# Nanobody against a *Yersinia* CdiI-type immunity protein: the interface, mutant by mutant

The surface in question is a strand edge with a loop and a helix beside it. The nanobody's CDR3 lies along the target's Tyr19 and Tyr21, both on a strand. Its CDR2 reaches over the loop around the target's Val23, His25 and Ser26, towards Asp31 and the helix residue Leu39. So the patch offers aromatic rings, a greasy spot at Val23 and Leu39, and a good deal of acid.

The target is a CdiI immunity protein domain-containing protein from *Yersinia intermedia*, and the binder is a 115-residue nanobody. Every structure and every binding effect described here is computed; nobody has measured them, and whether any of these designs really binds is unknown. Residues are numbered straight along each chain, not by an antibody scheme.

Target sequence: MNKELKLFDDVLYISNAEYIYNVLHSIQKDDRLSDVIDLLDEDLLQIKYLNGSIVDVGWYPSFDESGYFKVMSIRHDDWENPIYSSTLGFSLNQLLEEIKMAISKI

Starting nanobody sequence: QVQLQESGGGLVQPGGSLRLSCAASGSTVTNYHMGWYRQPPGKQREWVATIFKNGGIRYADSVKGRFAISRDNAKNTVYLQMNDLKPEDTAVYYCNALNPYRNSWGQGTQVTVSS

The predicted pose of the binder on its target:
């Protein structure tokens, strides 16, 4: 069963997702960091798969313009050893590509 | 488990106003990011506005300056004030409650903007 994930101007269809938590839907491609910094905490996107895998996106440190996105793919609740991990500054185009990459590793 | 019921839709002329209500039960609206979405005839559901748990508010560009989302914690209700309505605003409007554990939807209320 496919679930919809809306990111900026794109819609992705995620197979085998049990639950999607998505704050990023409210961010648009032309938003600047200063426009959205009050939304950027450690819990921005979480895709929980039926097999227990997770794709996770957060901003670190929370609400800090010097922070960064962290994108991870996690198996078996093993947050210390992600099967994919990437960090990036505030670039929504790059974030979209990193989310697609993290999904592909599940 | 939060349950959502929208009301306040109807038929209105271009330039008119409506206020939609989303009454929540089973849980408190402040535990969720609360949103309004709409589905125009023959189109996919689209985001309209969100009031986040922390009180922050964001709008889709198509409604900025015309629509206002608000939250009344005492009544456990979220509102969408819609002003300067246009035929393009015709849609079924849905209330949404989102947190890391639940994504809940109301049944929707029809808004029709026609002369």
């Amino acid at each position: 069963m496919n679930k919809e994930l809306k990111l900026f101007d794109d819609v992705l269809y995620i197979s085998n997702a049990e639950y999607i938590y998505n704050v990023l839907h409210s961010i648009q491609k032309d938003d600047r960091l200063s426009d959205v910094i009050d939304l950027l905490d450690e819990d921005l996107l979480q895709i929980k798969y039926l097999n227990g895998s997770i794709v996770d996106v957060g901003w670190y440190p929370s609400f800090d313009e010097s922070g960064y996105f962290k994108v991870m793919s996690i198996r078996h609740d093993d947050w210390e050893n992600p099967i994919y991990s990437s960090t990036l500054g505030f670039s929504l185009n790059q974030l979209l590509e990193e989310i697609k990459m993290a999904i592909s590793k599940i | 488990q939060v349950q959502l019921q929208e009301s306040g839709g109807g038929l209105v002329q271009p330039g008119g106003s409506l206020r939609l209500s989303c009454a929540a039960s089973g849980s408190t609206v402040t535990n969720y990011h609360m949103g309004w979405y709409r589905q125009p005839p023959g189109k996919q559901r689209e985001w309209v506005a969100t009031i986040f748990k922390n009180g922050g508010i964001r709008y889709a560009d198509s409604v900025k300056g015309r629509f206002a989302i608000s939250r009344d914690n005492a009544k456990n209700t979220v509102y969408l004030q819609m002003n300067d309505l246009k035929p393009e605003d015709t849609a079924v409007y849905y209330c949404n409650a989102l947190n890391p554990y639940r994504n809940s939807w109301g049944q929707g209320t029809q808004v029709t903007v026609s002369s």

Each mutant is built on the best design so far and compared with it. A mutant that comes out ahead becomes the new best; otherwise its swaps are dropped.

## 1. Proline 100 to lysine, with asparagine 103 to glutamate

Both swaps sit in CDR3. As for proline 100 to lysine with asparagine 103 to glutamate, the binder is predicted to end up binding far better, so both are carried forward.

In the starting design, Pro100 packs against the target's Tyr21 and Asn103 against its Tyr19. Lys100 keeps the Tyr21 contact, adds a salt bridge with the target's Asp43, and makes a backbone hydrogen bond to Lys48. Glu103 has only slight contact with Tyr19. Elsewhere, the binder's Thr50 gains a hydrogen bond to the target's His25, and Arg58 now packs on Ser26. A positive side chain meeting an acid is a likely part of the gain, but the two swaps arrive together and can't be separated here.

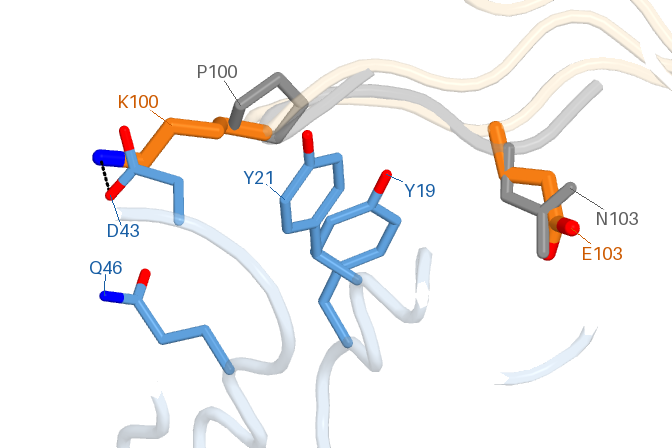
Close-up of proline 100 to lysine and asparagine 103 to glutamate, with the old side chains in gray, the new ones in orange, and the target's Tyr19, Tyr21, Asp43 and Gln46 in blue. Only one of the repeated predictions is pictured each time, with dashes for its possible hydrogen bonds; some don't hold up in repeat predictions, and the text doesn't count them.

## 2. Asparagine 99 to isoleucine, with arginine 102 to lysine

These two CDR3 positions flank the pair just changed. Relative to the best design so far, asparagine 99 to isoleucine with arginine 102 to lysine is predicted to weaken the association with the target greatly, and neither is kept.

In the best design so far, Asn99 and Arg102 each make a backbone hydrogen bond to the target's Tyr19. In the mutant, the model can't place either new residue with confidence, so there are no reliable new contacts to compare. One possibility is that greasy isoleucine is a poor replacement for polar asparagine here, but the pair doesn't show which swap does the damage.

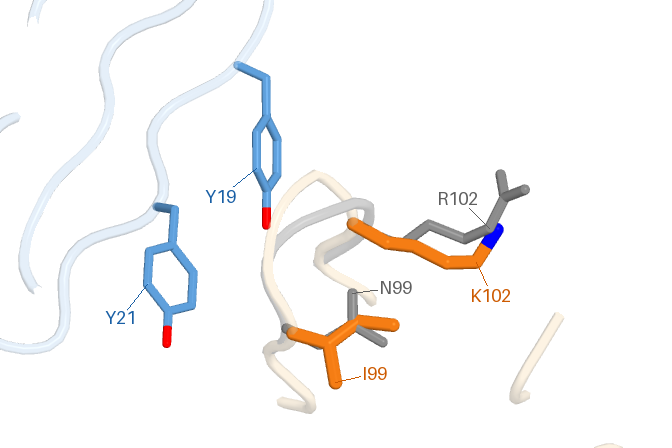
Close-up of asparagine 99 to isoleucine and arginine 102 to lysine, with the target's Tyr19 and Tyr21.

## 3. Tyrosine 101 to arginine

Tyr101 is in the same CDR3 stretch. The tyrosine 101 to arginine mutant's affinity probably stays about level with the best design so far, which remains in place.

Tyr101 only grazes the target's Tyr19 and Lys48. Arg101 grazes Tyr19 alone. Swapping an aromatic ring for a positive charge is a drastic change on paper, but a side chain with so little contact probably has little to lose.

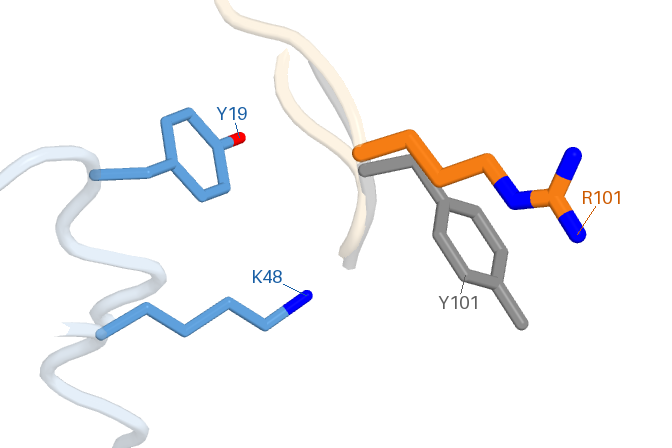
Close-up of tyrosine 101 to arginine, with the target's Tyr19 and Lys48.

## 4. Arginine 58 to glycine

Arg58 sits at the far end of CDR2, over the target's loop. As for arginine 58 to glycine, the binder is predicted to end up binding far worse, and the arginine stays.

Arg58 does several jobs at once. Its side chain hydrogen-bonds to the backbone of the target's Ser26, forms a salt bridge with Asp31, and packs on Ser26 and Leu39. Gly58 has no steady contact with the target at all. Glycine has no side chain to offer, so losing the charge pairing and the packing together is the likely reason for the drop.

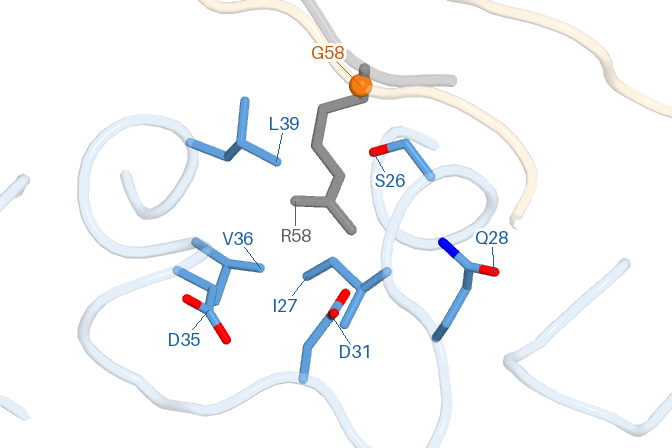
Close-up of arginine 58 to glycine, with the target's Ser26, Ile27, Gln28, Asp31, Asp35, Val36 and Leu39.

## 5. Phenylalanine 52 to tyrosine

Position 52 is in CDR2, over the target's greasy spot. Relative to the best design so far, phenylalanine 52 to tyrosine is predicted to strengthen the association with the target, and it is carried forward.

Phe52 packs on the target's Val23 and Leu39. Tyr52 keeps both contacts and adds two hydrogen bonds, one to the backbone of Val23 and one to Ser26. The swap adds a hydroxyl to the same ring, so the likely benefit is polar contact gained without giving up the greasy one.

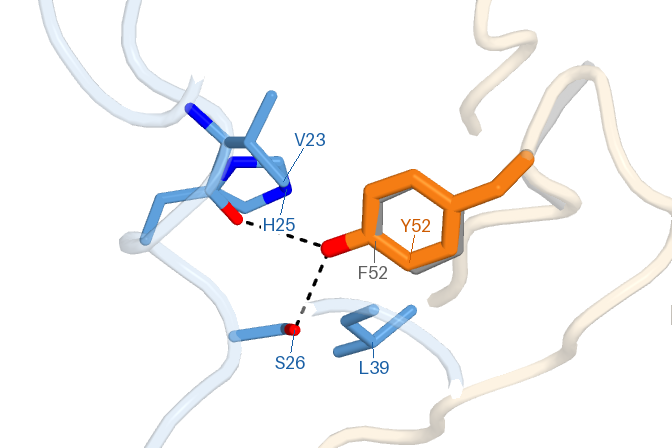
Close-up of phenylalanine 52 to tyrosine, with the target's Val23, His25, Ser26 and Leu39.

## 6. Lysine 100 to asparagine

This mutant returns to CDR3 and changes the lysine brought in earlier. The lysine 100 to asparagine mutant's affinity probably sinks below the best design so far, so Lys100 stays.

Asn100 still packs on the target's Tyr21 and still makes the backbone hydrogen bond to Lys48. What goes is the salt bridge with Asp43, along with the packing on that residue. Asparagine is shorter and uncharged, which probably explains the loss. With nothing else changed, this is direct predicted support for lysine over asparagine at position 100.

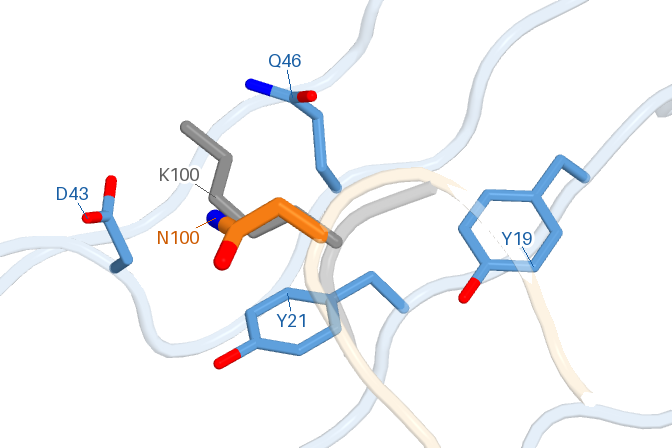
Close-up of lysine 100 to asparagine, with the target's Tyr19, Tyr21, Asp43 and Gln46.

## 7. Tyrosine 101 to phenylalanine

Here Tyr101 loses its hydroxyl but keeps its ring. As for tyrosine 101 to phenylalanine, the binder is predicted to end up binding about as well as before, and the swap isn't adopted.

The tyrosine has marginal contact with the target's Tyr19 and Lys48, and the phenylalanine has marginal contact with Tyr19. No hydrogen bond from the hydroxyl is seen in the best design so far, so removing it probably costs little.

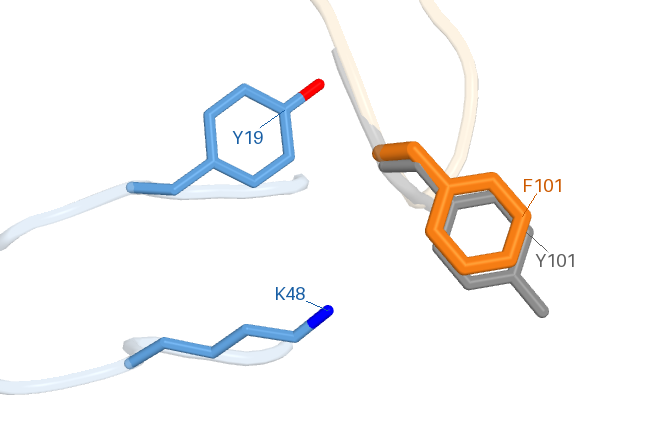
Close-up of tyrosine 101 to phenylalanine, with the target's Tyr19 and Lys48.

## 8. Arginine 102 to glycine, with glutamate 103 to asparagine

Both swaps are at the end of CDR3, and the second restores the residue the starting design had at 103. Relative to the best design so far, arginine 102 to glycine with glutamate 103 to asparagine is predicted to weaken the association with the target greatly. Neither is kept.

The contacts don't explain this. Gly102 keeps the backbone hydrogen bond to the target's Tyr19, and Asn103 packs on Tyr19 more firmly than Glu103 does. The pair removes one positive and one negative side chain from the loop, but nothing here shows whether that matters, or which swap is to blame.

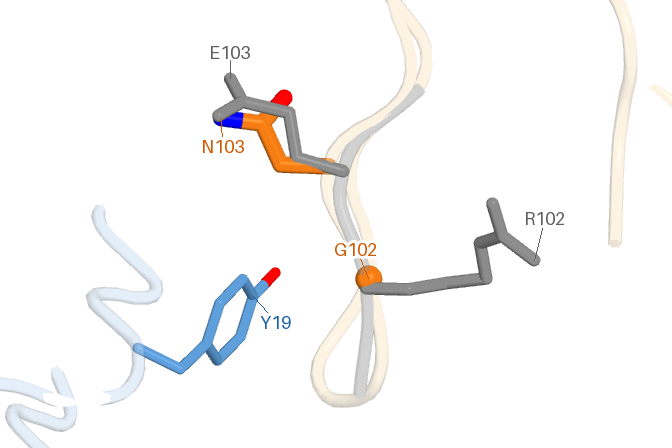
Close-up of arginine 102 to glycine and glutamate 103 to asparagine, with the target's Tyr19.

## 9. Asparagine 99 to threonine

Position 99 comes up again, this time alone and with another polar residue. The asparagine 99 to threonine mutant's affinity probably stays about level with the best design so far, and Asn99 is retained.

Thr99 makes the same backbone hydrogen bond to the target's Tyr19. Other hydrogen bonds appear too: the binder's Trp47 to His25, Arg58 to Ser26, and the backbone of Glu103 to Tyr19. Those extras come with no predicted gain, a reminder that counting contacts isn't the same as ranking binders. The small polar side chain is probably tolerated because the contact with Tyr19 runs through the backbone.

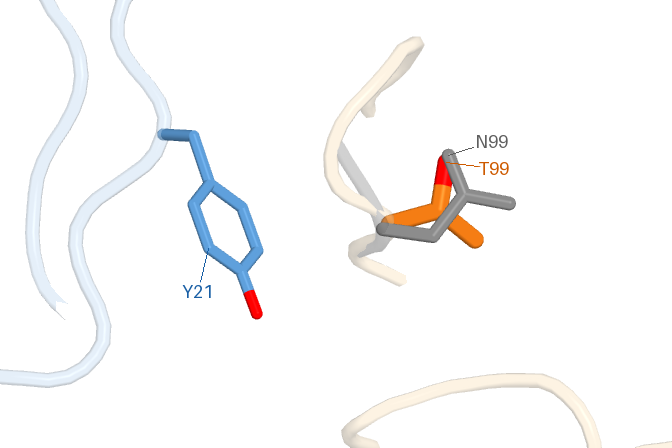
Close-up of asparagine 99 to threonine, with the target's Tyr21.

## 10. Tyrosine 52 to leucine

This swap puts a purely greasy side chain at the CDR2 position over Val23 and Leu39. As for tyrosine 52 to leucine, the binder is predicted to end up binding worse, so Tyr52 stays.

Leu52 still packs on the target's Leu39 but loses Val23, along with the hydrogen bonds to the Val23 backbone and to Ser26. Nearby, the binder's Thr50 loses its hydrogen bond to His25 while Tyr37 gains one, and the binder's Asp61 ends up close to the target's Asp30, like charge near like. Leucine has neither a ring nor a polar group, which probably accounts for much of the loss.

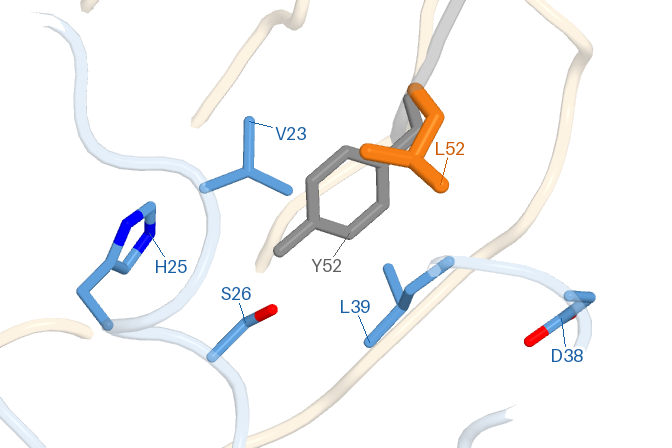
Close-up of tyrosine 52 to leucine, with the target's Val23, His25, Ser26, Asp38 and Leu39.

## 11. Arginine 58 to asparagine, with arginine 102 to isoleucine

One swap is in CDR2 and the other in CDR3. Relative to the best design so far, arginine 58 to asparagine with arginine 102 to isoleucine is predicted to weaken the association with the target greatly, and both arginines stay.

Asn58 keeps the hydrogen bond to the backbone of the target's Ser26 but loses the salt bridge with Asp31 and the packing on Ser26 and Leu39. Ile102 keeps its backbone hydrogen bond to Tyr19. The binder's Tyr37 picks up contact with His25, and the backbone of Arg45 bonds to Lys6, while Thr50 loses His25 and Tyr52 loses the Val23 backbone. The missing positive charge at 58 is a plausible cause, but the share owed to position 102 is unknown.

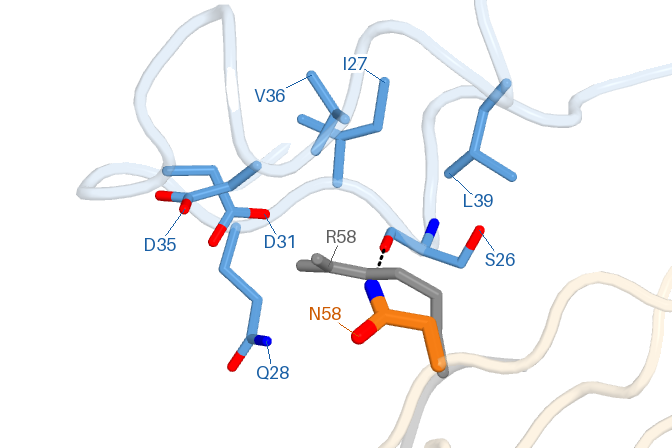
Close-up of arginine 58 to asparagine, with the target's Ser26, Ile27, Gln28, Asp31, Asp35, Val36 and Leu39.

## 12. Tyrosine 52 to aspartate, with tyrosine 101 to phenylalanine

The CDR2 tyrosine becomes an acid, alongside a CDR3 swap already seen alone. The affinity of the mutant with tyrosine 52 to aspartate and tyrosine 101 to phenylalanine probably sinks far below the best design so far, and neither swap is kept.

Asp52 merely brushes the target's Leu39, so the packing on Val23 and both hydrogen bonds are gone. The binder's Asn54 also loses its hydrogen bond to the backbone of Asp38. Phe101 still has only marginal contact, and on this same background it is predicted to be neutral by itself, so most of the drop probably traces to position 52. A small, charged side chain is a poor match for a greasy spot.

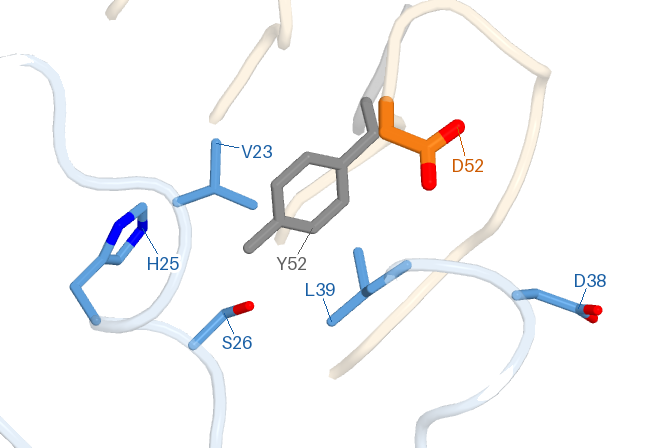
Close-up of tyrosine 52 to aspartate, with the target's Val23, His25, Ser26, Asp38 and Leu39.

## 13. Glycine 56 to valine

Gly56 is in CDR2, near the target's helix. As for glycine 56 to valine, the binder is predicted to end up binding better, and the valine is carried forward.

Gly56 has only a faint contact with the target's Asp38. Val56 packs on both Asp38 and Leu39. Valine puts a compact greasy side chain where there was none, and the added packing, particularly on Leu39, is the likely reason.

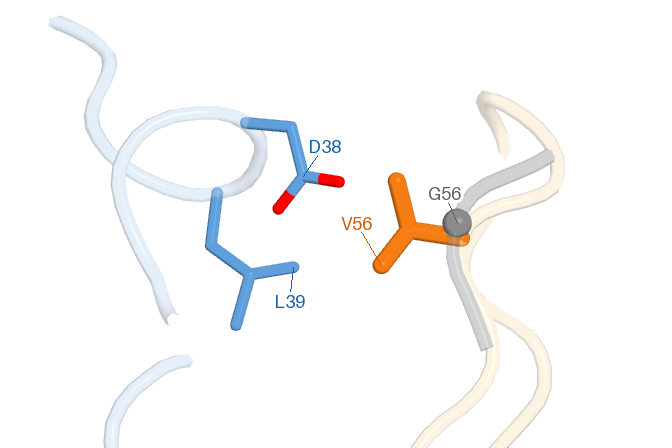
Close-up of glycine 56 to valine, with the target's Asp38 and Leu39.

## 14. Tyrosine 52 to phenylalanine, with tyrosine 101 to asparagine

The first swap takes position 52 back to its starting residue, now with Val56 present. Relative to the best design so far, tyrosine 52 to phenylalanine with tyrosine 101 to asparagine is predicted to weaken the association with the target, so both tyrosines stay.

Phe52 packs well, on the target's Val23, His25, Ser26 and Leu39, but loses the hydrogen bonds to the Val23 backbone and to Ser26. Asn101 has only slight contact with Tyr19 and Lys48. The missing hydroxyl at 52 is a reasonable suspect, since adding it was predicted to help earlier, though asparagine 101 is never seen alone.

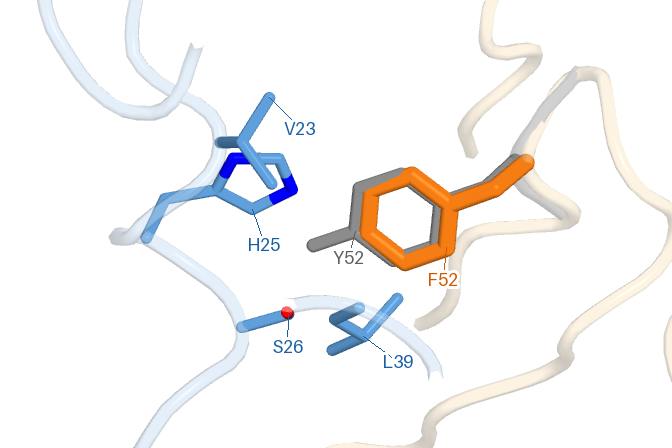
Close-up of tyrosine 52 to phenylalanine, with the target's Val23, His25, Ser26 and Leu39.

## 15. Tyrosine 101 to arginine, on the newer background

This is a repeat of an earlier swap, now with Tyr52 and Val56 in place. The tyrosine 101 to arginine mutant's affinity probably stays about level with the best design so far, and Tyr101 is retained.

Both the old and the new side chain have only fleeting contact with the target's Tyr19. The backbone of Glu103 gains a hydrogen bond to Tyr19, with no predicted benefit. The side chain at 101 probably contributes little on either background.

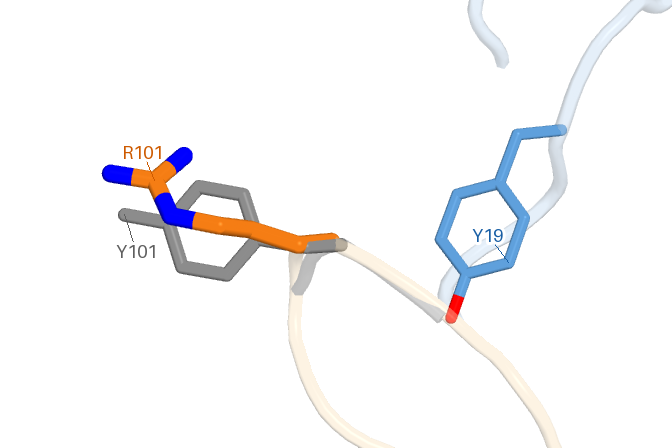
Close-up of tyrosine 101 to arginine on the newer background, with the target's Tyr19.

## 16. Tyrosine 52 to lysine

Position 52 now receives a long, positively charged side chain. As for tyrosine 52 to lysine, the binder is predicted to end up binding far worse, and Tyr52 stays.

Lys52 packs on the target's Leu39 and hydrogen-bonds to its backbone, but the contacts with Val23, His25 and Ser26 disappear. Asn54 loses its hydrogen bond to the Asp38 backbone. New bonds form from Tyr37 to His25 and from the backbones of Arg45 and Asp61 to Lys6 and Gln28, without making up the difference. Despite the acid nearby, a flexible charged chain is probably a poor stand-in for an aromatic ring here.

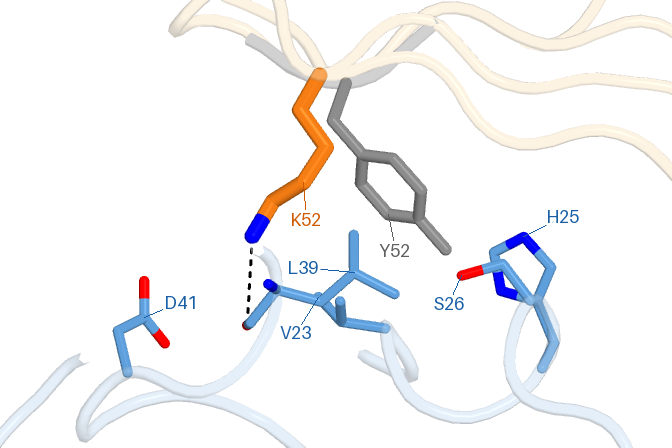
Close-up of tyrosine 52 to lysine, with the target's Val23, His25, Ser26, Leu39 and Asp41.

## 17. Asparagine 99 to isoleucine, with glutamate 103 to phenylalanine

Both swaps put greasy side chains into CDR3. Relative to the best design so far, asparagine 99 to isoleucine with glutamate 103 to phenylalanine is predicted to weaken the association with the target greatly, and neither is kept.

Asn99 makes its backbone hydrogen bond to the target's Tyr19, and Glu103 has slight contact there. Neither replacement is placed confidently by the model, so the contacts can't explain the drop. Two greasy side chains may suit this stretch badly, but the swaps aren't separated.

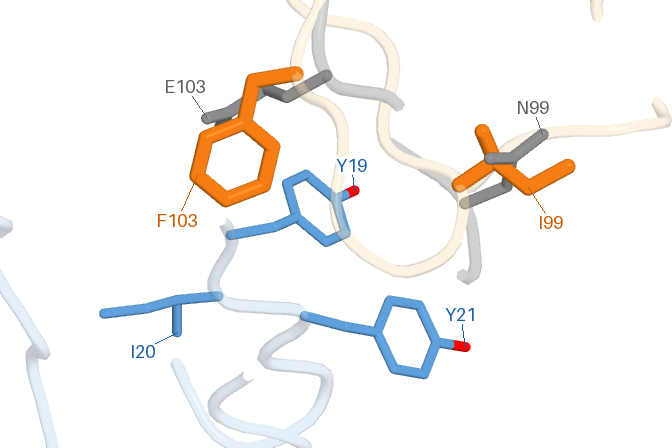
Asparagine 99 to isoleucine and glutamate 103 to phenylalanine laid onto the earlier design's pose, with the target's Tyr19, Ile20 and Tyr21.

## The design that comes out on top

The overall best is the mutant from trial 13. It differs from the start by Tyr52, Val56, Lys100 and Glu103, and is predicted to bind far better than the starting design.

Final nanobody sequence: QVQLQESGGGLVQPGGSLRLSCAASGSTVTNYHMGWYRQPPGKQREWVATIYKNGVIRYADSVKGRFAISRDNAKNTVYLQMNDLKPEDTAVYYCNALNKYRESWGQGTQVTVSS

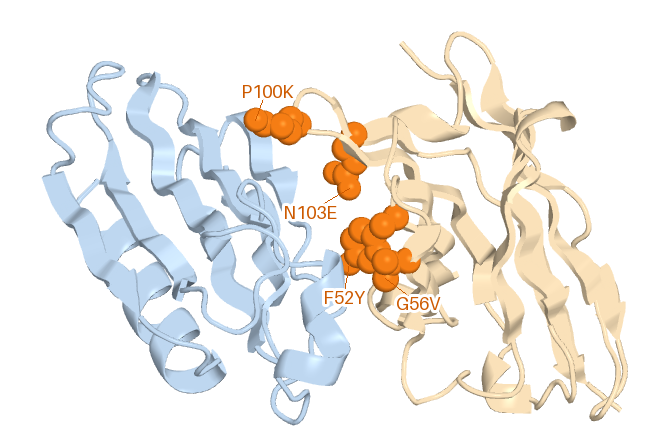
The whole final complex, with the target in pale blue, the binder in pale orange, and the side chains that differ from the start shown as orange spheres.

## What this target wants from a binder

The predictions favor a CDR2 that pairs greasy contact with polar contact. Position 52 wants an aromatic ring carrying a hydroxyl: tyrosine is predicted to beat phenylalanine and leucine, while lysine and aspartate fare much worse, the aspartate with a neutral partner swap. Position 58 wants arginine, which reaches the target's Asp31, Ser26 and Leu39 together. Glycine there is heavily penalized, and asparagine appears only in a poor pair. At position 56, valine is favored over glycine, though no other side chain is tried.

In CDR3, position 100 favors a positive charge facing the target's Asp43. Lysine is predicted to beat asparagine directly, while its advantage over proline comes bundled with glutamate 103. Position 99 accepts threonine as readily as asparagine, but isoleucine shows up in two badly ranked pairs and is best avoided. Position 101 is forgiving: arginine and phenylalanine change little, which makes it a sensible place to adjust other properties.

Positions 102 and 103 call for caution. Every swap of Arg102 or Glu103 away from the best design so far falls in a pair predicted to do far worse, yet none is tested alone, so keeping both is prudent rather than proven. His33, Trp47 and Leu98 also touch the target's Tyr21 or the His25 and Ser26 loop in the final model, but they are never varied, so their importance remains open.